Reading mutations in a minibinder for cytidine deaminase

The target is cytidine deaminase from Entomoplasmatales.

Target sequence: MNLNKENVYIELKELRENAYTPYSNFRVSCVIYLKDGTKIKGVNVENAAYNPSICAERVALPQMIAQGYDKNDVELVALYTDSEGFGSPCGTCRQTLFELLFENQEVWVYNKNEFLGSFKVSDFLPLAFTNKNLNN

Starting binder sequence: SERLLRRIVEVNRGLFPDLRIEAAEILVIEGVEVYVVRGRMLDEEGREIPVVFVDMVYIENGVREITPQIYMDLPYEEVLERVAEYVRRIQQ

Folding the sequences together gives this model.
């Protein structure tokens, strides 16, 4: 699989245009790149109540399982947010990553401007991190 | 692919504990096979709101792609219109 940081960024930015964010205009996109070449593409979804939003990875990862894949099939997870600074998965999204992926699974994180770094799922441990406290 | 639809239903029920599934079907929208699960979930105030889980499965540039979408608190007809628009966009 030919995954490079710039091509992945292009794909995430194209995908973000499909996000349903009528209230915040804050888009999140996620692509799961599977070892067989299959891609699972998710975006965040807001609702009219403004509170129970579903993160892009919480859209994408359950459907990976539904389609008959599991964590052994994952090559890379790539995440994008509309943030200007560092944007990490929220607490619920971190739990989903931890539940459905190996803790050493590589995750690439991007914002509006750049690639922010390559992380492991374990780097997003809930309760121990803040958005400002990540070192990469 | 009724077997895949049943698996999608089972997985979503297990991973979204407040989801009450009311219907599931396979549609063909603009030539794309679309798996649809309709139901209800709870908002933060504990009120039931409609939800639609959508999985579009297609080939783009020789690559199998799966595009899941979740629509919350929208009329079903509006969801179908948005899905059709998305499908038309990816075909261009």
């Amino acid at each position: 699989m030919n995954l490079n940081k710039e091509n992945v960024y292009i794909e995430l930015k194209e995908l973000r245009e499909n996000a349903y964010t009528p209230y915040s205009n804050f888009r999140v996109s996620c692509v799961i790149y599977l070892k067989d070449g299959t891609k699972i593409k998710g975006v965040n979804v807001e609702n009219a109540a403004y509170n129970p939003s579903i993160c892009a990875e919480r859209v994408a990862l359950p459907q990976m399982i539904a389609q008959g894949y599991d964590k052994n099939d994952v090559e890379l997870v790539a995440l994008y947010t509309d943030s200007e600074g560092f944007g990490s998965p929220c607490g619920t999204c971190r739990q989903t990553l931890f539940e459905l992926l190996f803790e050493n699974q590589e995750v690439w994180v991007y914002n509006k401007n750049e690639f922010l770094g390559s992380f492991k799922v374990s780097d997003f441990l809930p309760l121990a991190f803040t958005n400002k406290n990540l070192n990469n | 692919s009724e077997r895949l639809l049943r698996r999608i239903v089972e997985v979503n029920r297990g991973l979204f504990p407040d989801l009450r599934i009311e219907a599931a079907e396979i549609l063909v929208i603009e030539g794309v096979e679309v798996y649809v699960v309709r139901g209800r979930m709870l908002d933060e105030e504990g009120r039931e709101i409609p939800v639609v889980f959508v999985d579009m499965v297609y080939i783009e540039n020789g690559v199998r792609e799966i595009t899941p979408q979740i629509y919350m608190d929208l009329p079903y007809e509006e969801v179908l219109e948005r899905v059709a628009e998305y499908v038309r966009r990816i075909q261009q």

Every complex described here is a computer model, and every binding outcome is a prediction drawn from those models, not a measurement.

With the starting binder as the parent, what does the mutation I8N in its first helix do?

Prediction: The variant ranks lower. Both isoleucine and asparagine rest against target A66, but an alanine methyl group offers a polar amide no hydrogen-bonding partner. Contacts shift elsewhere too, and the hydrogen bonds from binder E44 to target N51 and from binder R64 to target Q67 disappear. A nonpolar side chain probably suits this spot better.

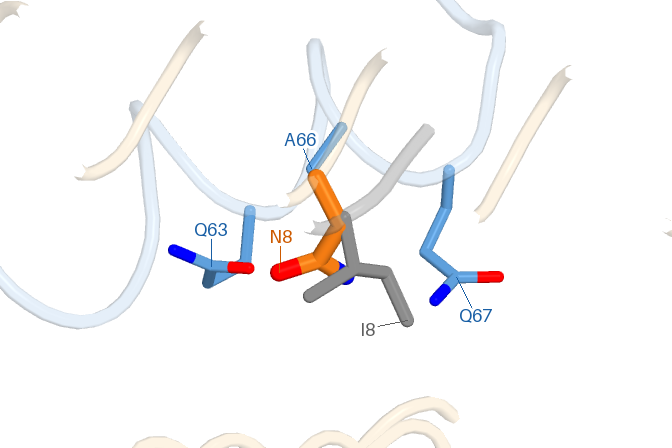
I8N beside target Q63, A66 and Q67, with the old side chain in gray, the new one in orange and the target's residues in blue. Only one of the repeated predictions is pictured each time, with dashes for its possible hydrogen bonds; the text counts only contacts that most of the models share.

How does I66P, in the binder's fourth strand, compare with the parent?

Prediction: It is expected to be a weaker binder. Binder I66 lies against target T38, I40 and Q67, while its backbone hydrogen-bonds to the backbones of target K39 and K41. Proline keeps the packing but loses the bond to K39, as fits a residue with no backbone NH to donate. The likely cost is poorer pairing between the binder and target strands.

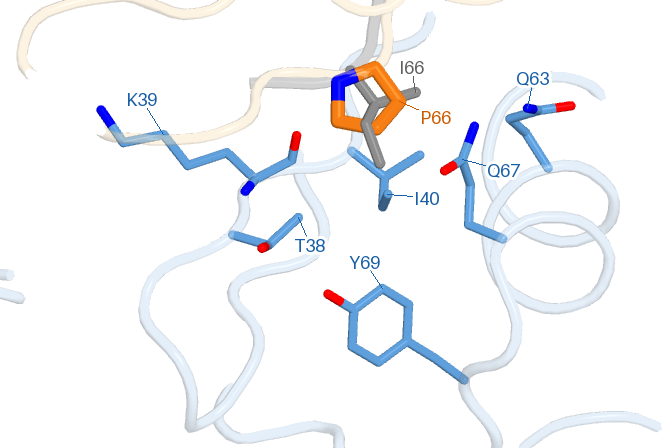
I66P with target T38, K39, I40, Q63, Q67 and Y69.

What happens when E65K reverses a charge on the same binder strand?

Prediction: The variant ranks far worse, and the model cannot place it on the target with confidence. In the parent, E65 lies along target K39 and K41 and forms a salt bridge with K41, although it is also near the like-charged target E11. A lysine would give up that bridge and bring positive charge next to two other lysines, which plausibly outweighs any relief near E11.

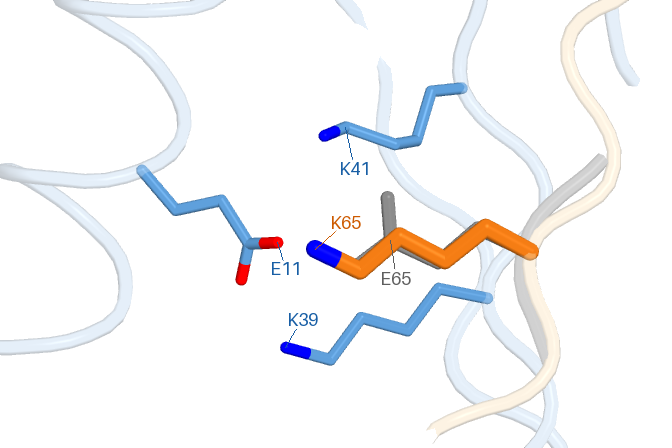
E65K with target E11, K39 and K41.

What follows from D55R in the binder's third strand?

Prediction: A much weaker binder is expected. The short, acidic D55 sits against target Q63, whereas the arginine variant has no reliable docked arrangement to inspect. Its greater length, its opposite charge or both may be responsible.

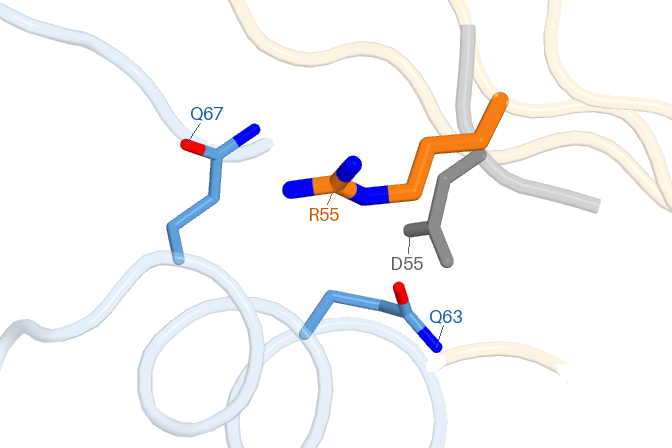
D55R near target Q63 and Q67.

How does the binder fare with R64Q in its fourth strand?

Prediction: It ranks below the parent. Glutamine preserves the packing on target T38 and the backbone bond to target K39, but the arginine's hydrogen bonds to target Q67 and Y69 are gone. With no other contact changing, the reach and multiple donors of arginine seem to be what this position supplies.

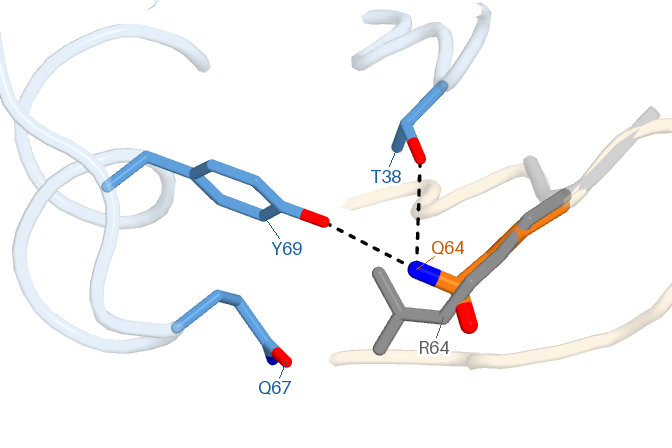
R64Q with target T38, Q67 and Y69.

In the binder's second helix, what is the effect of R82Y?

Prediction: This variant is expected to be a weaker binder. Either side chain lies against target Y20, and elsewhere binder E44 loses its hydrogen bond to target N51. Arginine can lay its positive charge over an aromatic ring, which tyrosine cannot, but the contacts alone do not establish that as the cause.

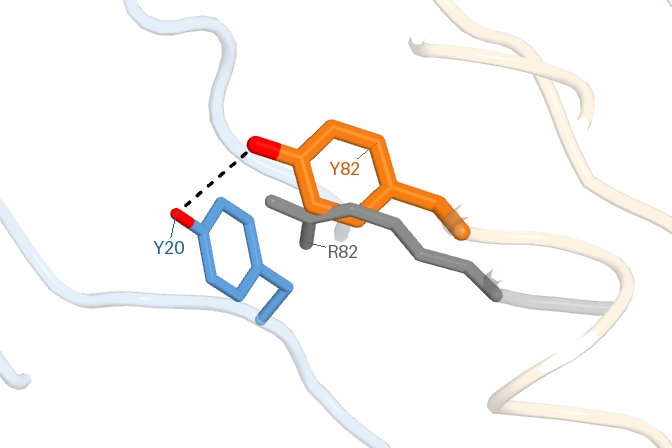
R82Y next to target Y20.

Where does F53T, in the binder's third strand, rank?

Prediction: Lower than the parent. F53 only grazes target Q63, and threonine makes no lasting contact with the target. The wider changes are around the first helix: binder I8 leaves target A66, binder V11 trades target I65 for P62, and binder F16 leaves P62. The large ring may support the binder's own structure and so help position that helix.

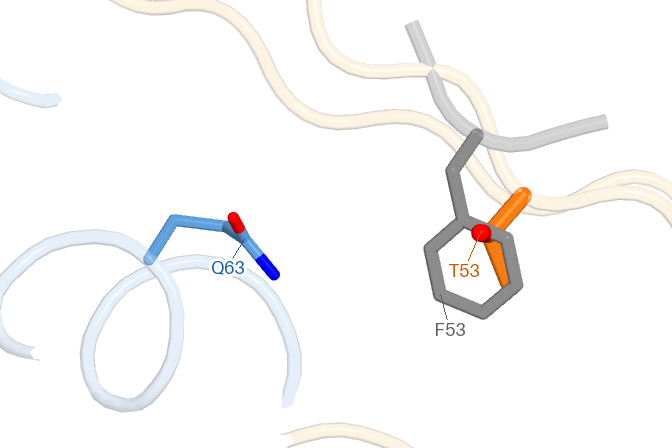
F53T near target Q63.

What does one extra carbon do in V11I, on the binder's first helix?

Prediction: The variant ranks worse. Valine packs against target I65 and A66, while isoleucine touches P62 and A66. Binder I8 also comes away from target A66, and binder F16 from target P62. The larger side chain appears to disturb a close fit between the binder and target helices.

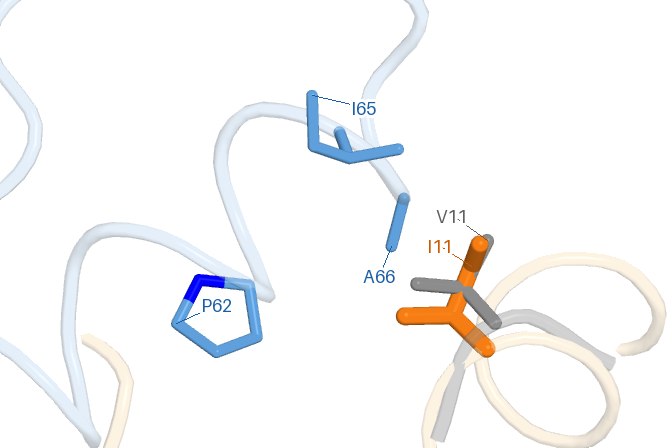
V11I with target P62, I65 and A66.

One turn along that helix, how does L15E compare with the parent?

Prediction: It is expected to be a stronger binder. Leucine touches only target P62. Glutamate keeps that contact and also engages target R58 through packing, a salt bridge and a hydrogen bond involving the backbone. Nearby, binder V11 gains target P62 and binder F16 exchanges P62 for I54. Pairing an acid with the arginine is the likely benefit, and the L15E variant becomes the parent.

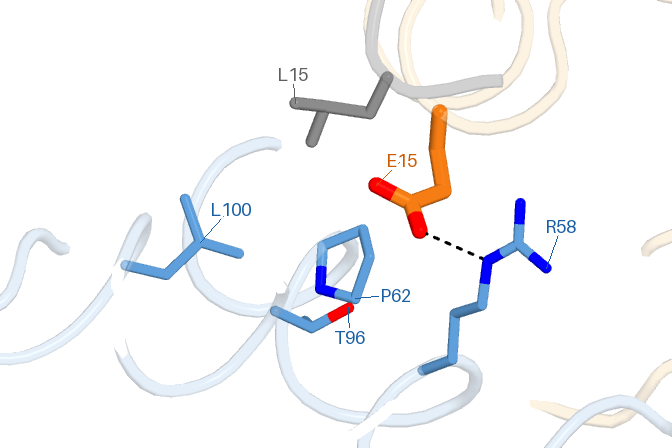
L15E with target R58, P62, T96 and L100.

On this parent, what comes of V11M in the binder's first helix?

Prediction: The variant ranks lower. Methionine touches the same target residues as valine, P62, I65 and A66, and binder T67 gains a contact with target K41, so the contacts do not explain the drop. Since isoleucine also ranks below valine, this position may simply favor a compact side chain.

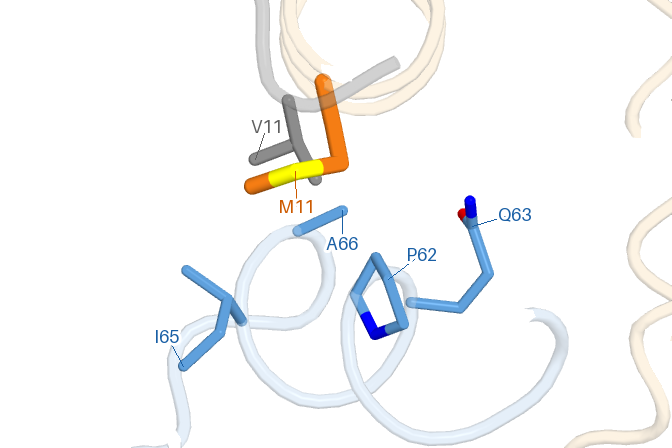
V11M with target P62, Q63, I65 and A66.

What is the result of D55K in the binder's third strand?

Prediction: It ranks far below the parent, with no trustworthy placement on the target. As with arginine, a long, positive side chain replaces the aspartate that meets target Q63. The two results suggest that such residues fit poorly here, though they cannot separate size from charge.

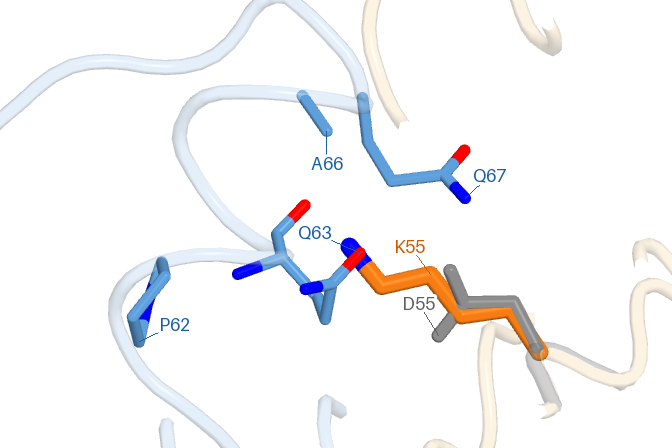
D55K laid onto the parent's pose, with target P62, Q63, A66 and Q67.

How does P68A change the binder's fourth strand?

Prediction: The variant ranks higher. Proline packs against target I40, K41, V59 and Q63. Alanine retains the packing on V59 and Q63 and adds a backbone hydrogen bond to K41, probably through the NH that proline lacks. Binder T67, I70 and L74 also gain contacts with target K41, V45 and Y20, respectively. Extended strand pairing is a reasonable explanation, and it mirrors the bond lost with I66P. The parent now carries L15E/P68A.

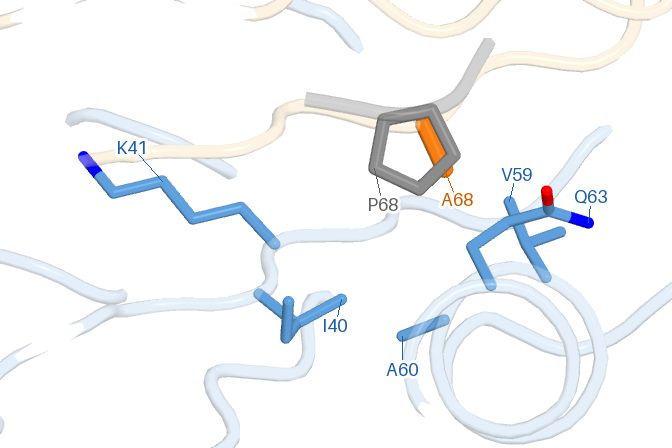
P68A with target I40, K41, V59, A60 and Q63.

What happens with I66W on that same binder strand?

Prediction: The variant is expected to be a far weaker binder. Tryptophan keeps isoleucine's backbone bonds to target K39 and K41 and its packing on I40 and Q67, and it also reaches Q63. However, binder L4 loses contact with target Q67. The bulky ring may crowd the place where the binder's strand and first helix meet the target, though the contact changes are modest for so large a drop.

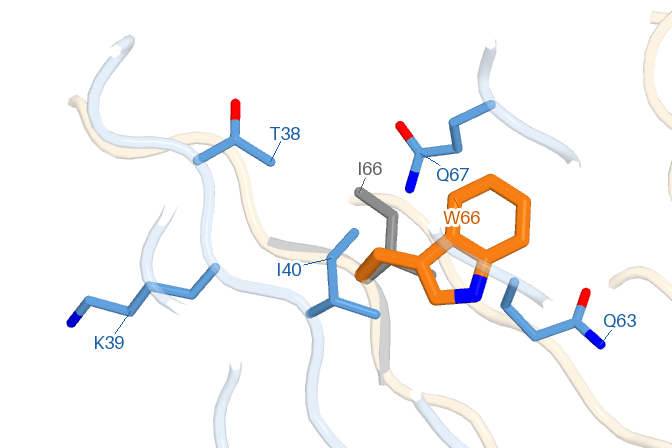
I66W with target T38, K39, I40, Q63 and Q67.

How does V63P, near the start of the binder's fourth strand, rank?

Prediction: It ranks worse than the parent. Valine lies against target K39, while proline touches G37 instead, and binder R64 picks up a hydrogen bond to target Y69. Losing the contact along the lysine, or constraining the backbone beside the paired strands, may cost more than that bond returns.

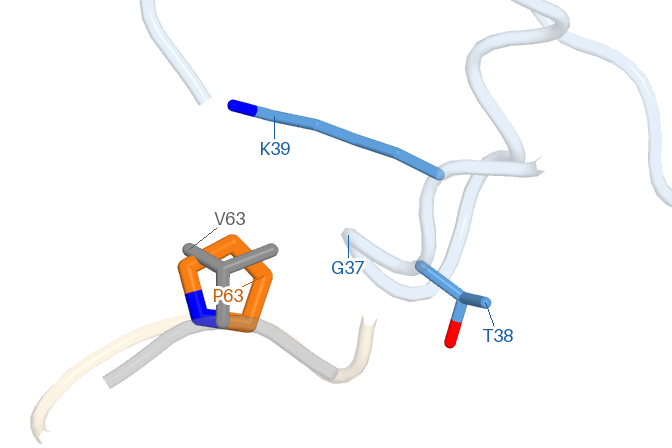
V63P with target G37, T38 and K39.

What does N12L do in the binder's first helix?

Prediction: A weaker binder is expected. Asparagine hydrogen-bonds to target Q63, whereas leucine cannot and finds no stable contact of its own. Some contacts form elsewhere, but binder T67, I70 and M72 lose theirs with target K41, V45 and N47, respectively. The target glutamine seems to prefer a polar partner here.

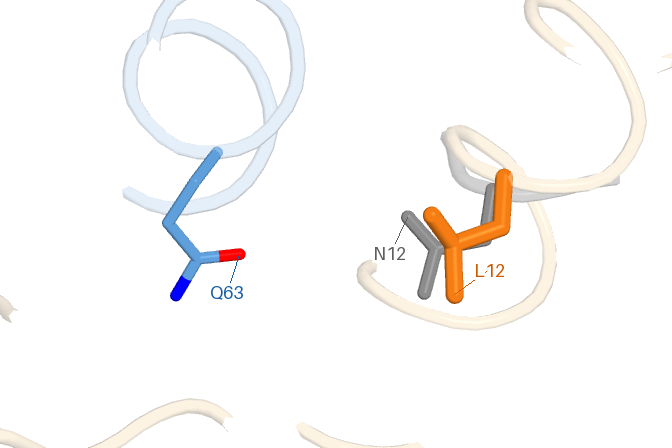
N12L beside target Q63.

Where does I66M, in the binder's fourth strand, fall relative to the parent?

Prediction: It ranks lower. Methionine preserves both backbone bonds and the packing on target I40 and Q67, and adds a contact with Q63, so no lost interaction accounts for the result. Isoleucine outranks proline, tryptophan and methionine here, perhaps because its moderate size and branching near the backbone suit a paired strand.

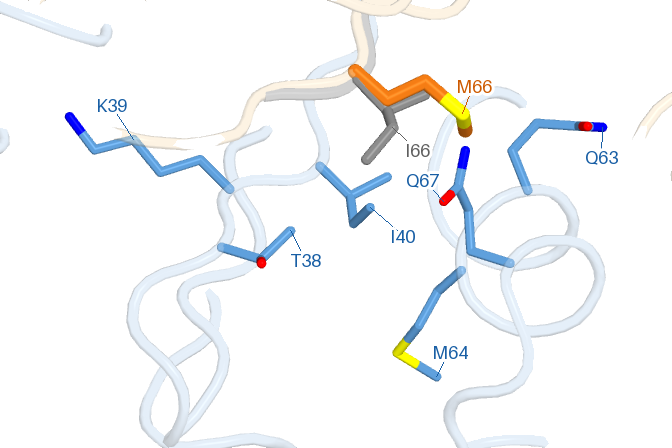
I66M with target T38, K39, I40, Q63, M64 and Q67.

What is the effect of E60R in the binder's third strand?

Prediction: The variant ranks better. Glutamate hardly reaches target K41, while arginine forms a salt bridge with target E14. This also puts a positive charge near K41, but the new ion pair apparently outweighs the repulsion. E60R is carried forward.

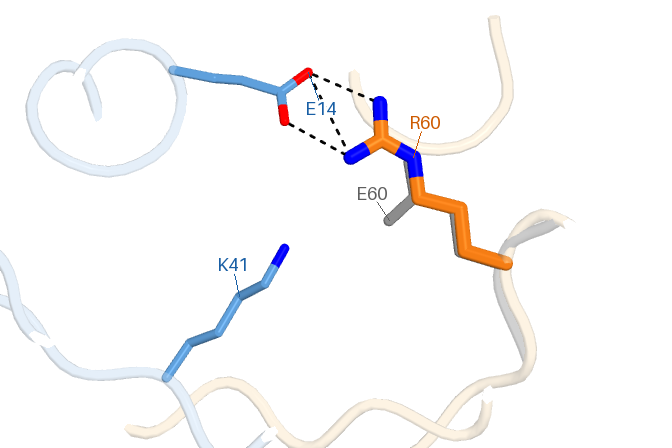
E60R with target E14 and K41.

The best design overall is L15E/P68A/E60R, which is predicted to rank far above the starting binder and has a confidently modeled interface.

Final binder sequence: SERLLRRIVEVNRGEFPDLRIEAAEILVIEGVEVYVVRGRMLDEEGREIPVVFVDMVYIRNGVREITAQIYMDLPYEEVLERVAEYVRRIQQ

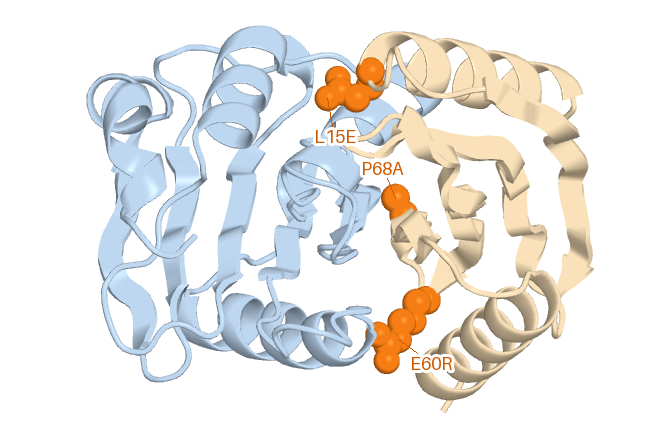
The whole final complex, with the target in pale blue, the binder in pale orange and the side chains that differ from the start as orange spheres.

Against this target, the predictions favor a binder strand that pairs with target K39 and K41 through the backbones of binder positions 64, 66 and 68. Along it, they prefer valine at 63, arginine at 64 to hydrogen-bond with target Q67, an acid at 65 for the two target lysines, isoleucine at 66 and alanine at 68. Proline ranks lower at 63, 66 and 68, as do methionine and especially tryptophan at 66.

On the binder's first helix, the predictions favor a nonpolar residue at 8, a compact valine at 11 against target P62, I65 and A66, a hydrogen-bonding side chain at 12 for target Q63, and glutamate at 15 for target R58. Elsewhere on the binder, they prefer phenylalanine at 53, aspartate at 55, arginine at 60 to pair with target E14, and arginine at 82 against target Y20. Positive charge is favored only in the right place, and the substitutions to avoid most, along with tryptophan at 66, are lysine at 65 and either lysine or arginine at 55.